Q: The target is a NUDIX hydrolase from Bacillota: MEHKTPKHIVAVAGYLTNEKDEVLLTKVHWRADTWELPGGQVEEGEALDQAVCREIKEETGLTVKPIGITGVYYNTSMHILAVVFKVAYVSGEIKIQSE

The starting nanobody, numbered sequentially, is: QVQLVESGGGLVQAGGSLRLSCAASGRTISDYDMGWFRQAQGKEREFVATISSSGRSTYYTNSVKGRFTISRDDATNTVYLQMNSLKPEDTAIYYCAAFGDIEVILVGSESLYDYWGQGTQVTVSS

This is the structural model for those sequences.
Amino acid sequence: MEHKTPKHIVAVAGYLTNEKDEVLLTKVHWRADTWELPGGQVEEGEALDQAVCREIKEETGLTVKPIGITGVYYNTSMHILAVVFKVAYVSGEIKIQSE
Amino acid sequence: QVQLVESGGGLVQAGGSLRLSCAASGRTISDYDMGWFRQAQGKEREFVATISSSGRSTYYTNSVKGRFTISRDDATNTVYLQMNSLKPEDTAIYYCAAFGDIEVILVGSESLYDYWGQGTQVTVSS
Repeated sequence: MEHKTPKHIVAVAGYLTNEKDEVLLTKVHWRADTWELPGGQVEEGEALDQAVCREIKEETGLTVKPIGITGVYYNTSMHILAVVFKVAYVSGEIKIQSE
Repeated sequence: QVQLVESGGGLVQAGGSLRLSCAASGRTISDYDMGWFRQAQGKEREFVATISSSGRSTYYTNSVKGRFTISRDDATNTVYLQMNSLKPEDTAIYYCAAFGDIEVILVGSESLYDYWGQGTQVTVSS
């Protein structure tokens, strides 16, 4: 019998709200332009809280800091462990425009 | 540019239903994310619902979840708000709004929306 170590993709997403409970979302074009929490896959050697801040910066231009984990989810069909962080705004402006 | 005209407002008893329509002209709405806002007398305008340009993503303010449904028909250039189980606190002027070609949003933010209708009054009697 051959044993293989199970492998899972680790993904993170950030939940950012302002004082009016408005939620930061990004448009995911490969999923028919759906609005989703900003996030992505954790890179090798990357801490999860660093990954969520990196993904938010890359996708939105905002600098945020992690506050805590709000949820952990597993997608059994795609083998994805998803960790959702509550994050807090630090700095930056949303600069994504059509070009 | 895009002109938006709401209709379907009126007086309805609590527990009743209304369907609002937002007819767009000037441009097709196929490239626009669409939303509904409302403003009660003496209050700031507040977000109600939004639907993505593809129609696949919707978001609602908490007070209307499960009661209101936003939809779009790009062939007729129209957006709808189906309002069920209406309450007196739903009384407001309802505005249709649109924005386009934005990759990152704060859902519910008024400043996101470039085009606005004139509004239609909804009054829910107790």

A: Every structure and binding outcome here is computed, and none is measured.

Q: Is predicted binding tighter or looser after R56K+L106I+E110T?

A: Looser, with no reliable placement of the binder. In CDR2, Arg56 lay against target Ala32 and Thr34. In CDR3, Leu106 lay against target Glu22 and Leu24, while Glu110 only grazed Glu22. Any of the three substitutions could be responsible.

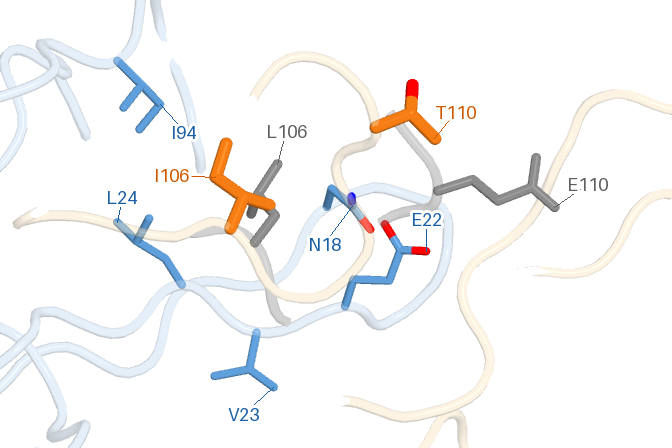
L106I and E110T near target Glu22 and Leu24, with old side chains gray, new ones orange and target residues blue. Each close-up shows one of several predicted models, with close polar atoms joined by dashes; the text counts only contacts that most of the models share.

Q: Gain, loss or no change in predicted binding from E103L?

A: Essentially no change, so the start remains the working design. This CDR3 position keeps its backbone hydrogen bond to target Lys27. Leucine gives up a hydrogen bond to target His29 and contact with Ile96, but rests against Lys27, His29 and Glu99. The glutamate side chain seems dispensable.

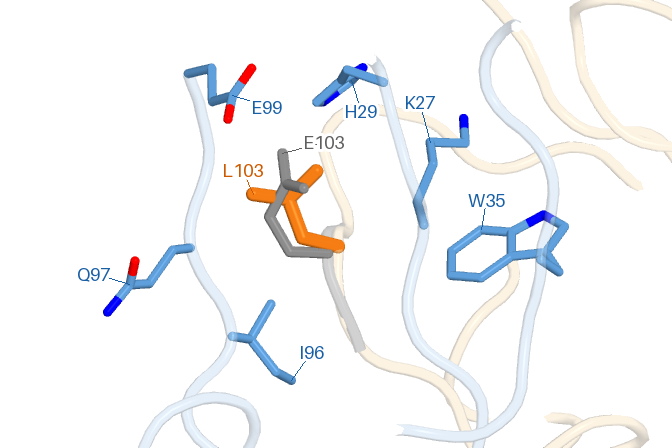
E103L beside target Lys27, His29 and Glu99.

Q: Is the binder with S53W predicted to be weaker or stronger?

A: Weaker. Ser53 in CDR2 only brushed target Lys27 and Asp33, and the mutant has no dependable pose. The large indole may be hard to accommodate in this design.

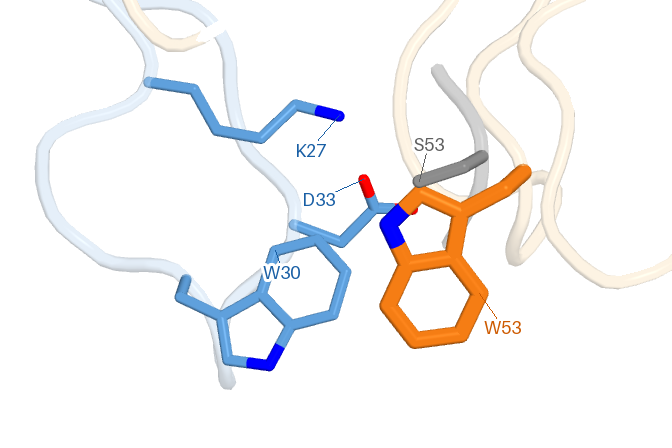
S53W near target Lys27, Trp30 and Asp33.

Q: Tighter or looser in the model after F99L?

A: Looser, and the binding geometry becomes uncertain. Phe99 in CDR3 rested on target Trp35, and leucine probably matches that flat ring less well.

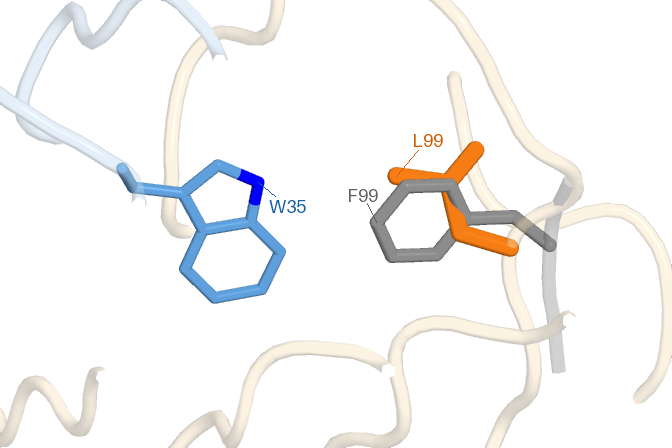
F99L beside target Trp35.

Q: Is a gain, loss or no change expected from V107T?

A: A loss, with no convincing complex. Binder Val107 made a backbone hydrogen bond to target Val23 and leaned on Leu25. Threonine is similar in shape, but its hydroxyl may suit that nonpolar spot poorly.

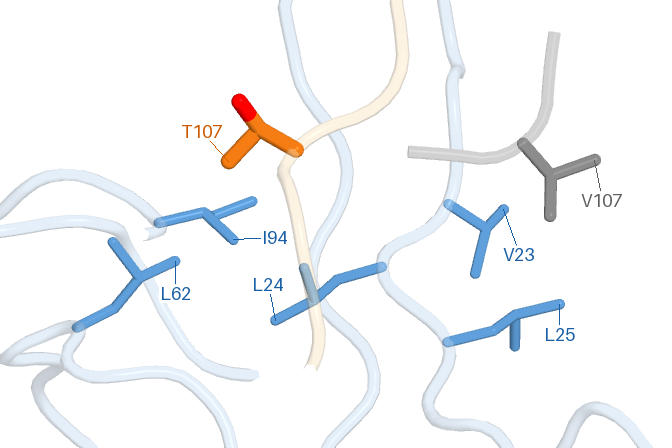
V107T, overlaid on the earlier pose, near target Val23 and Leu25.

Q: Weaker or stronger, as modelled, with D101S+E103R+L106P?

A: Weaker, without a settled pose. In CDR3, Asp101 skimmed target Gln97 and Ser98, Glu103 bonded to Lys27 and His29, and Leu106 touched Glu22 and Leu24. Proline might distort the stretch that pairs with the target's backbone, though it isn't tested alone.

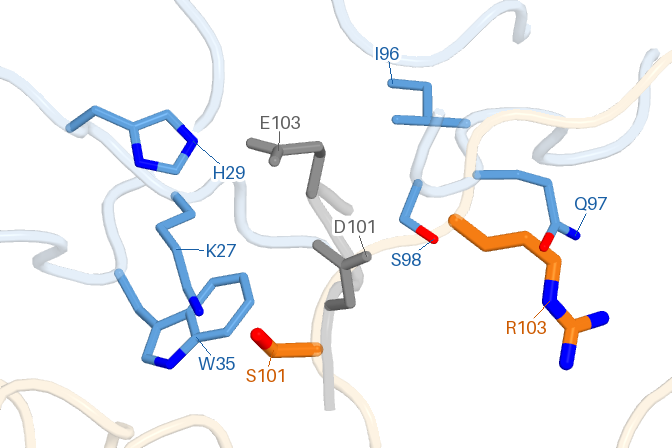
E103R and D101S, overlaid on the earlier pose, near target Lys27, His29 and Gln97.

Q: Does L106F make predicted binding tighter or looser?

A: Tighter, and this mutant becomes the working design. Phenylalanine keeps leucine's contacts with target Glu22 and Leu24 and also reaches Leu16, Asn18 and Ile94. The broader ring seems to cover more of this partly hydrophobic patch.

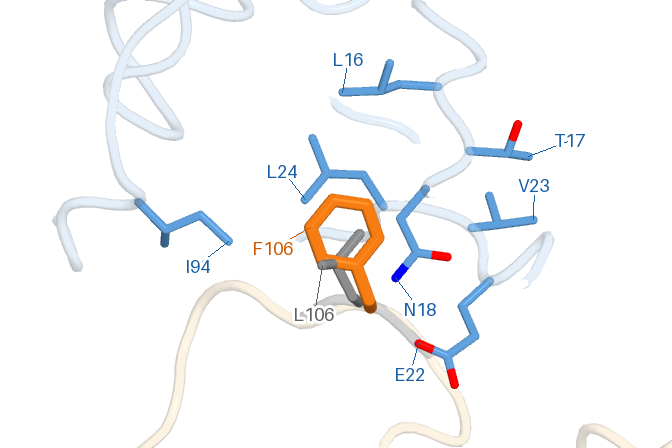
L106F among target Leu16, Asn18, Glu22, Leu24 and Ile94.

Q: Gain, loss or no change in the prediction for S54P+I102N+I105Y?

A: A large loss, leaving the pose unresolved. Binder Ser54 hydrogen-bonded to target Ala32's backbone, Ile102 grazed Lys27 and Trp35, and Ile105 paired with Leu25's backbone while touching Trp35. Proline removes a hydrogen-bond donor and tyrosine adds bulk, but their effects can't be separated.

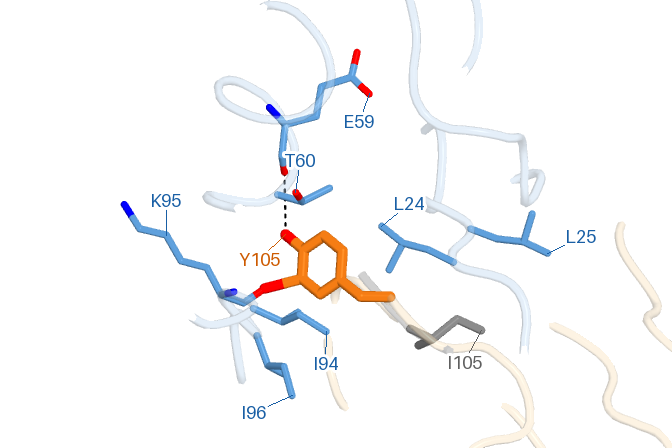
I105Y near target Leu24, Leu25 and Ile94.

Q: Should we expect weaker or stronger binding with S52F+E103W+I105V?

A: Much weaker, with no credible docking. Ser52 in CDR2 lay at the edge of target Asp33 and Trp35, Glu103 met Lys27, His29 and Ile96, and Ile105 sat on Trp35. Two new rings could crowd the interface, or the shorter valine could leave a gap.

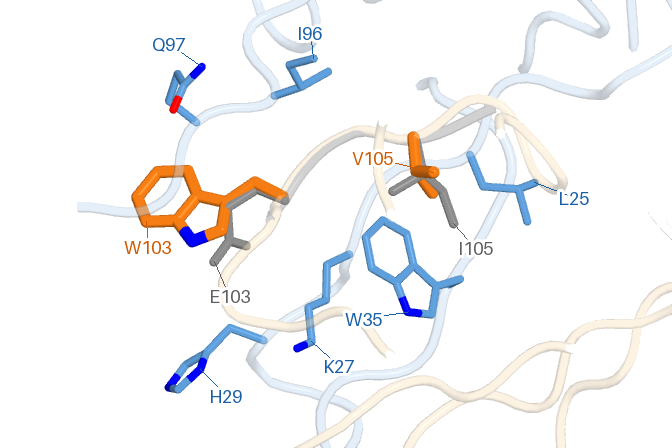
E103W and I105V near target Leu25, Lys27 and Trp35.

Q: Tighter or looser, by prediction, after F99M+E103I+S109H?

A: Far looser, and the binder can't be placed with confidence. Its Glu103 bonded to target Lys27 and His29, while Ser109 hardly reached Glu22. Losing Phe99's ring against target Trp35 is a plausible cause, given F99L.

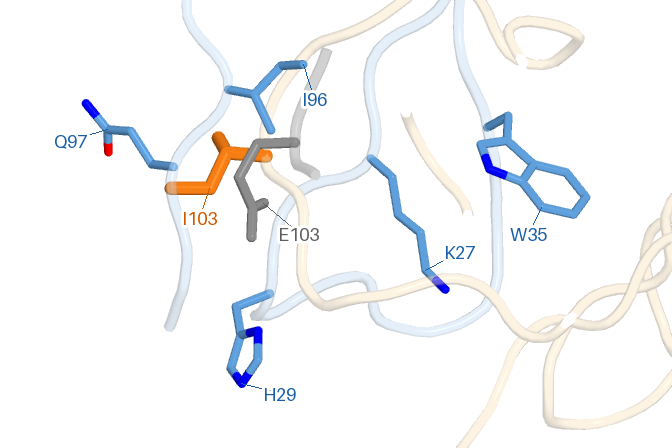
E103I near target Lys27, His29 and Ile96.

Q: Is D33E+F99W+F106Y a computed gain, loss or no change?

A: A large loss, with no trustworthy pose. Binder Asp33 in CDR1 formed a salt bridge with target Lys27 and a hydrogen bond to Trp35. Phe99 also touched that tryptophan, and Phe106 covered the Leu24 patch. All three side chains grow, and any might upset the fit.

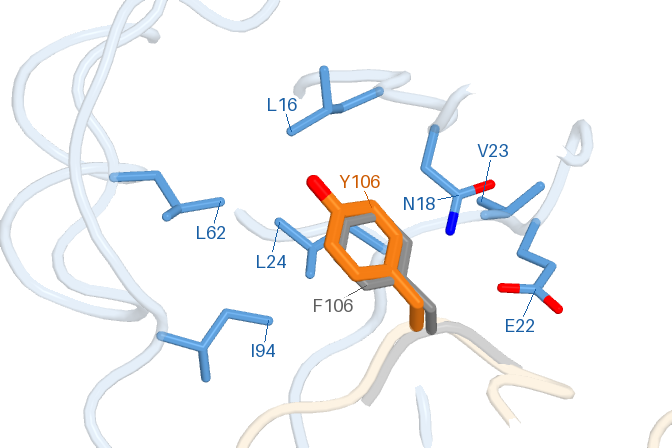
F106Y near target Leu16, Glu22, Leu24 and Ile94.

Q: Weaker or stronger in the model with E103W+V104K+V107I?

A: Much weaker, and the arrangement is uncertain. Binder Glu103 and Val107 paired with the backbones of target Lys27 and Val23, while Val104 nestled among Leu24, Thr26, Thr60 and Ile94. Burying lysine's charge there is probably costly, although the other substitutions may contribute.

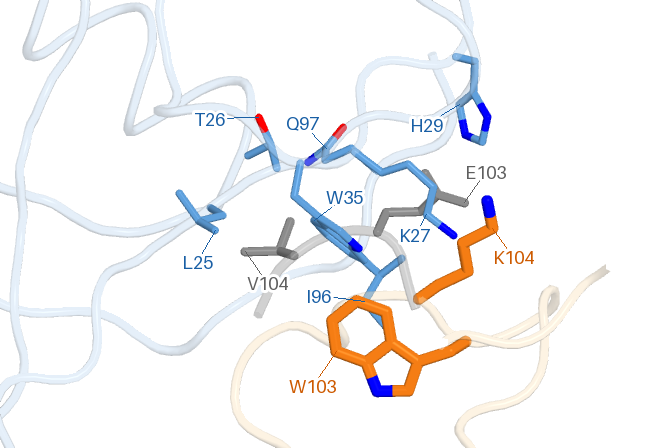
V104K and E103W, overlaid on the earlier pose, near target Thr26, Lys27 and Ile96.

Q: Is binding expected to be tighter or looser after V107L?

A: Far looser, with no clear binding mode. Binder Val107 fitted against target Val23 and Leu25. Since both polar threonine and larger leucine fare badly, the site appears to prefer a compact, nonpolar side chain.

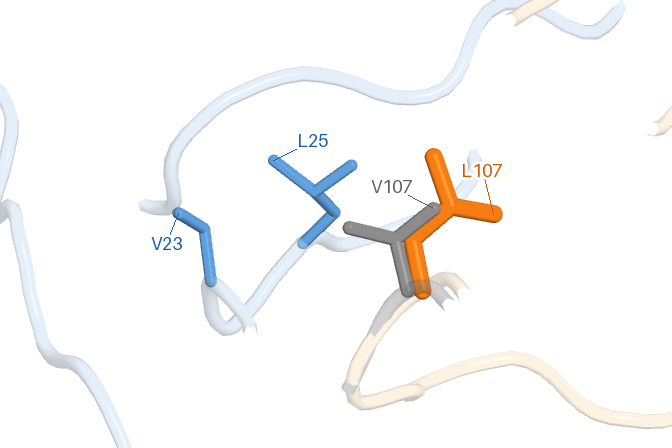
V107L beside target Val23 and Leu25.

Q: Gain, loss or no change from I105T, as predicted?

A: A large loss, without a reliable complex. Binder Ile105 paired with target Leu25's backbone and pressed on Trp35. Threonine could still make the backbone bond, so the likelier problem is its smaller, more polar side chain.

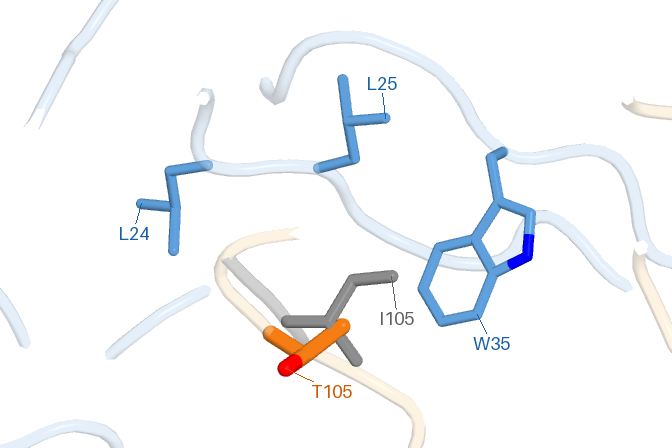
I105T near target Leu25 and Trp35.

Q: Does S53W+G100P+I102L come out weaker or stronger in the prediction?

A: Stronger, making it the working design. Where Ser53 grazed target Lys27, Trp53 lies against target Asp33 and hydrogen-bonds to it. Binder Ser52 and Ser54 gain bonds to that aspartate too. In CDR3, Pro100 has no steady contact, like the glycine before it, and Leu102 remains peripheral.

There are costs: binder Asp33 loses its bond to target Trp35 and sits near the like-charged target Asp33, and Ser54 lets go of target Ala32. S53W alone hurt the starting design, so its effect seems to depend on context, perhaps on proline stiffening CDR3. No single substitution can take the credit.

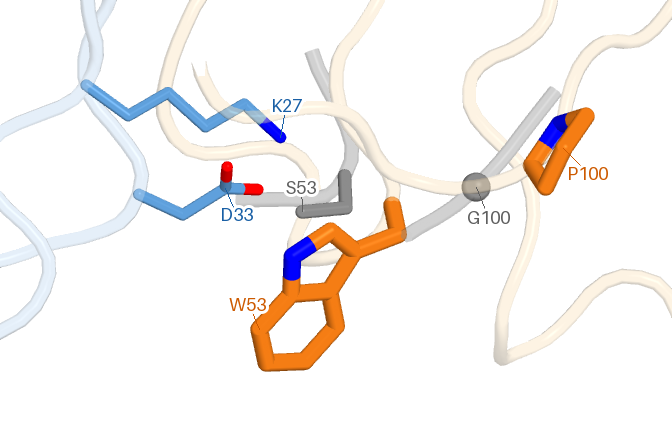
S53W and G100P near target Lys27 and Asp33.

Q: Tighter or looser modelled binding after E103R?

A: Neither, really, so glutamate stays. Arginine keeps the backbone bond to target Lys27 and adds contact with Trp30 and Ile96. Tolerating a charge reversal again suggests that the backbone matters most here.

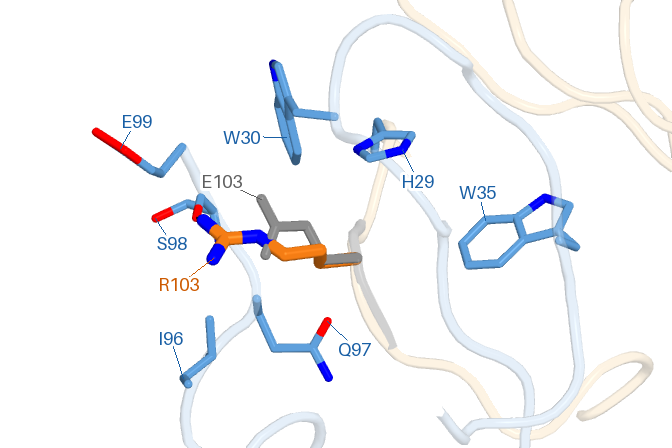
E103R near target Trp30 and Ile96.

Q: Do the predictions show a gain, loss or no change from S54A+L102D+E103F?

A: A large loss, though a pose persists. Binder Ala54 keeps a backbone bond to target Asp33 but lacks serine's hydroxyl bond. Asp102 touches target Ile96, and Phe103 retains the Lys27 pairing while resting on His29. Binder Gly55 and Arg56 gain backbone bonds to target Asp33, but Val104 loses one to Gln97. The missing bonds, or a charge beside nonpolar Ile96, may outweigh the additions.

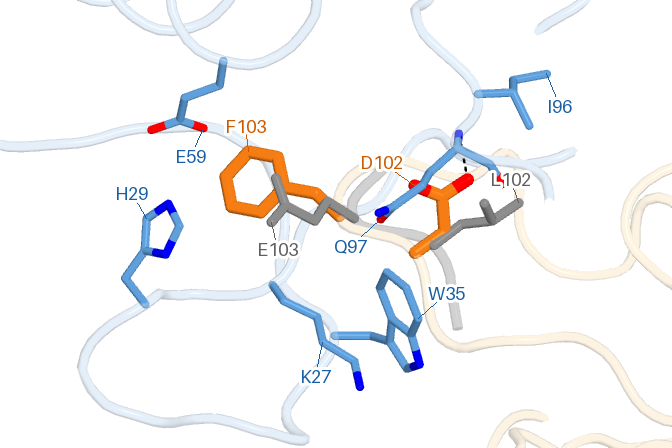
E103F and L102D near target Lys27, His29 and Ile96.

Q: Is the binder with D33S+S57D+G108S expected to be weaker or stronger?

A: Much weaker, with its position in doubt. Binder Ser33 cannot keep the salt bridge to target Lys27. Ser57 in CDR2 bonded to the backbones of target Asp33 and Trp35, and aspartate there might be repelled. Gly108 in CDR3 only skirted target Glu22. The individual effects are unknown.

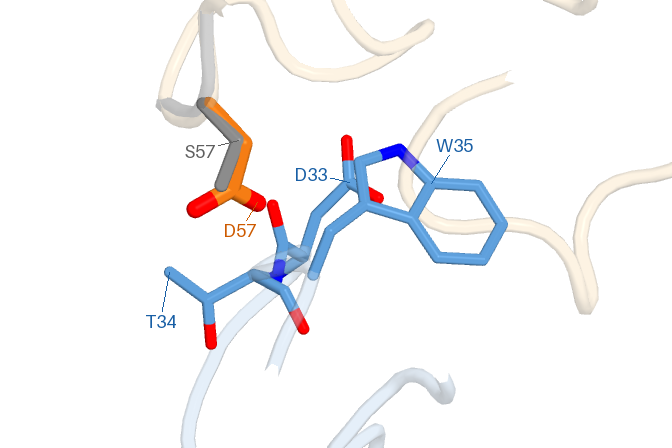
S57D, overlaid on the earlier pose, beside target Asp33, Thr34 and Trp35.

Q: Tighter or looser in the prediction after F106Y alone?

A: Tighter, and it is carried forward. Tyrosine keeps the ring's contacts with target Asn18, Glu22, Leu24 and Ile94, drops Leu16 and shows no new hydrogen bond, so the contacts don't explain the gain. The earlier loss with D33E+F99W+F106Y probably came from the other substitutions.

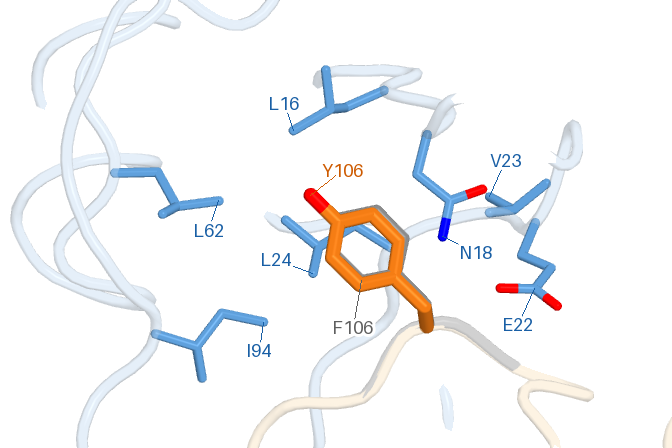
F106Y among target Asn18, Glu22, Leu24 and Ile94.

Q: Which design is best overall?

A: That last mutant, S53W+G100P+I102L+F106Y relative to the start with L106F included, or simply S53W+G100P+I102L+L106Y from the original nanobody. It is predicted to bind far better than the start, with moderate confidence in the interface.

Its sequence is: QVQLVESGGGLVQAGGSLRLSCAASGRTISDYDMGWFRQAQGKEREFVATISWSGRSTYYTNSVKGRFTISRDDATNTVYLQMNSLKPEDTAIYYCAAFPDLEVIYVGSESLYDYWGQGTQVTVSS

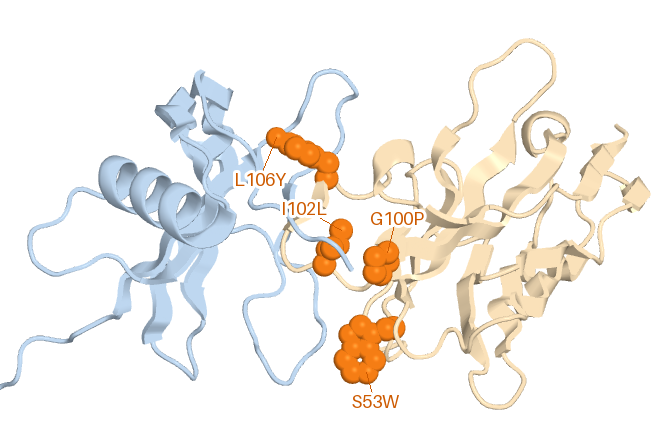
The final complex, with the target pale blue, the binder pale orange and side chains that differ from the start as orange spheres.

Q: What does this target want from a binder?

A: The predictions favor a CDR3 whose positions 103, 105 and 107 pair with the backbones of target Lys27, Leu25 and Val23. Along it, they favor Val104 against target Leu24 and Ile94, Ile105 against Trp35, compact Val107 against Val23 and Leu25, and an aromatic at 106, with tyrosine the best tried. Position 103 accepts glutamate, leucine or arginine.

Around that core, the modelled binder uses Asp33 and Asp101 for salt bridges to target Lys27, and Ser52, Trp53 and Ser54 for hydrogen bonds to target Asp33. Trp53 is favored only in the design that also has Pro100, Leu102 and an aromatic at 106.

The predictions argue against replacing binder Phe99, putting threonine at 105 or 107, or enlarging Val107. Charge at 104 and changes to binder Asp33 also look risky, though that evidence comes only from combined substitutions.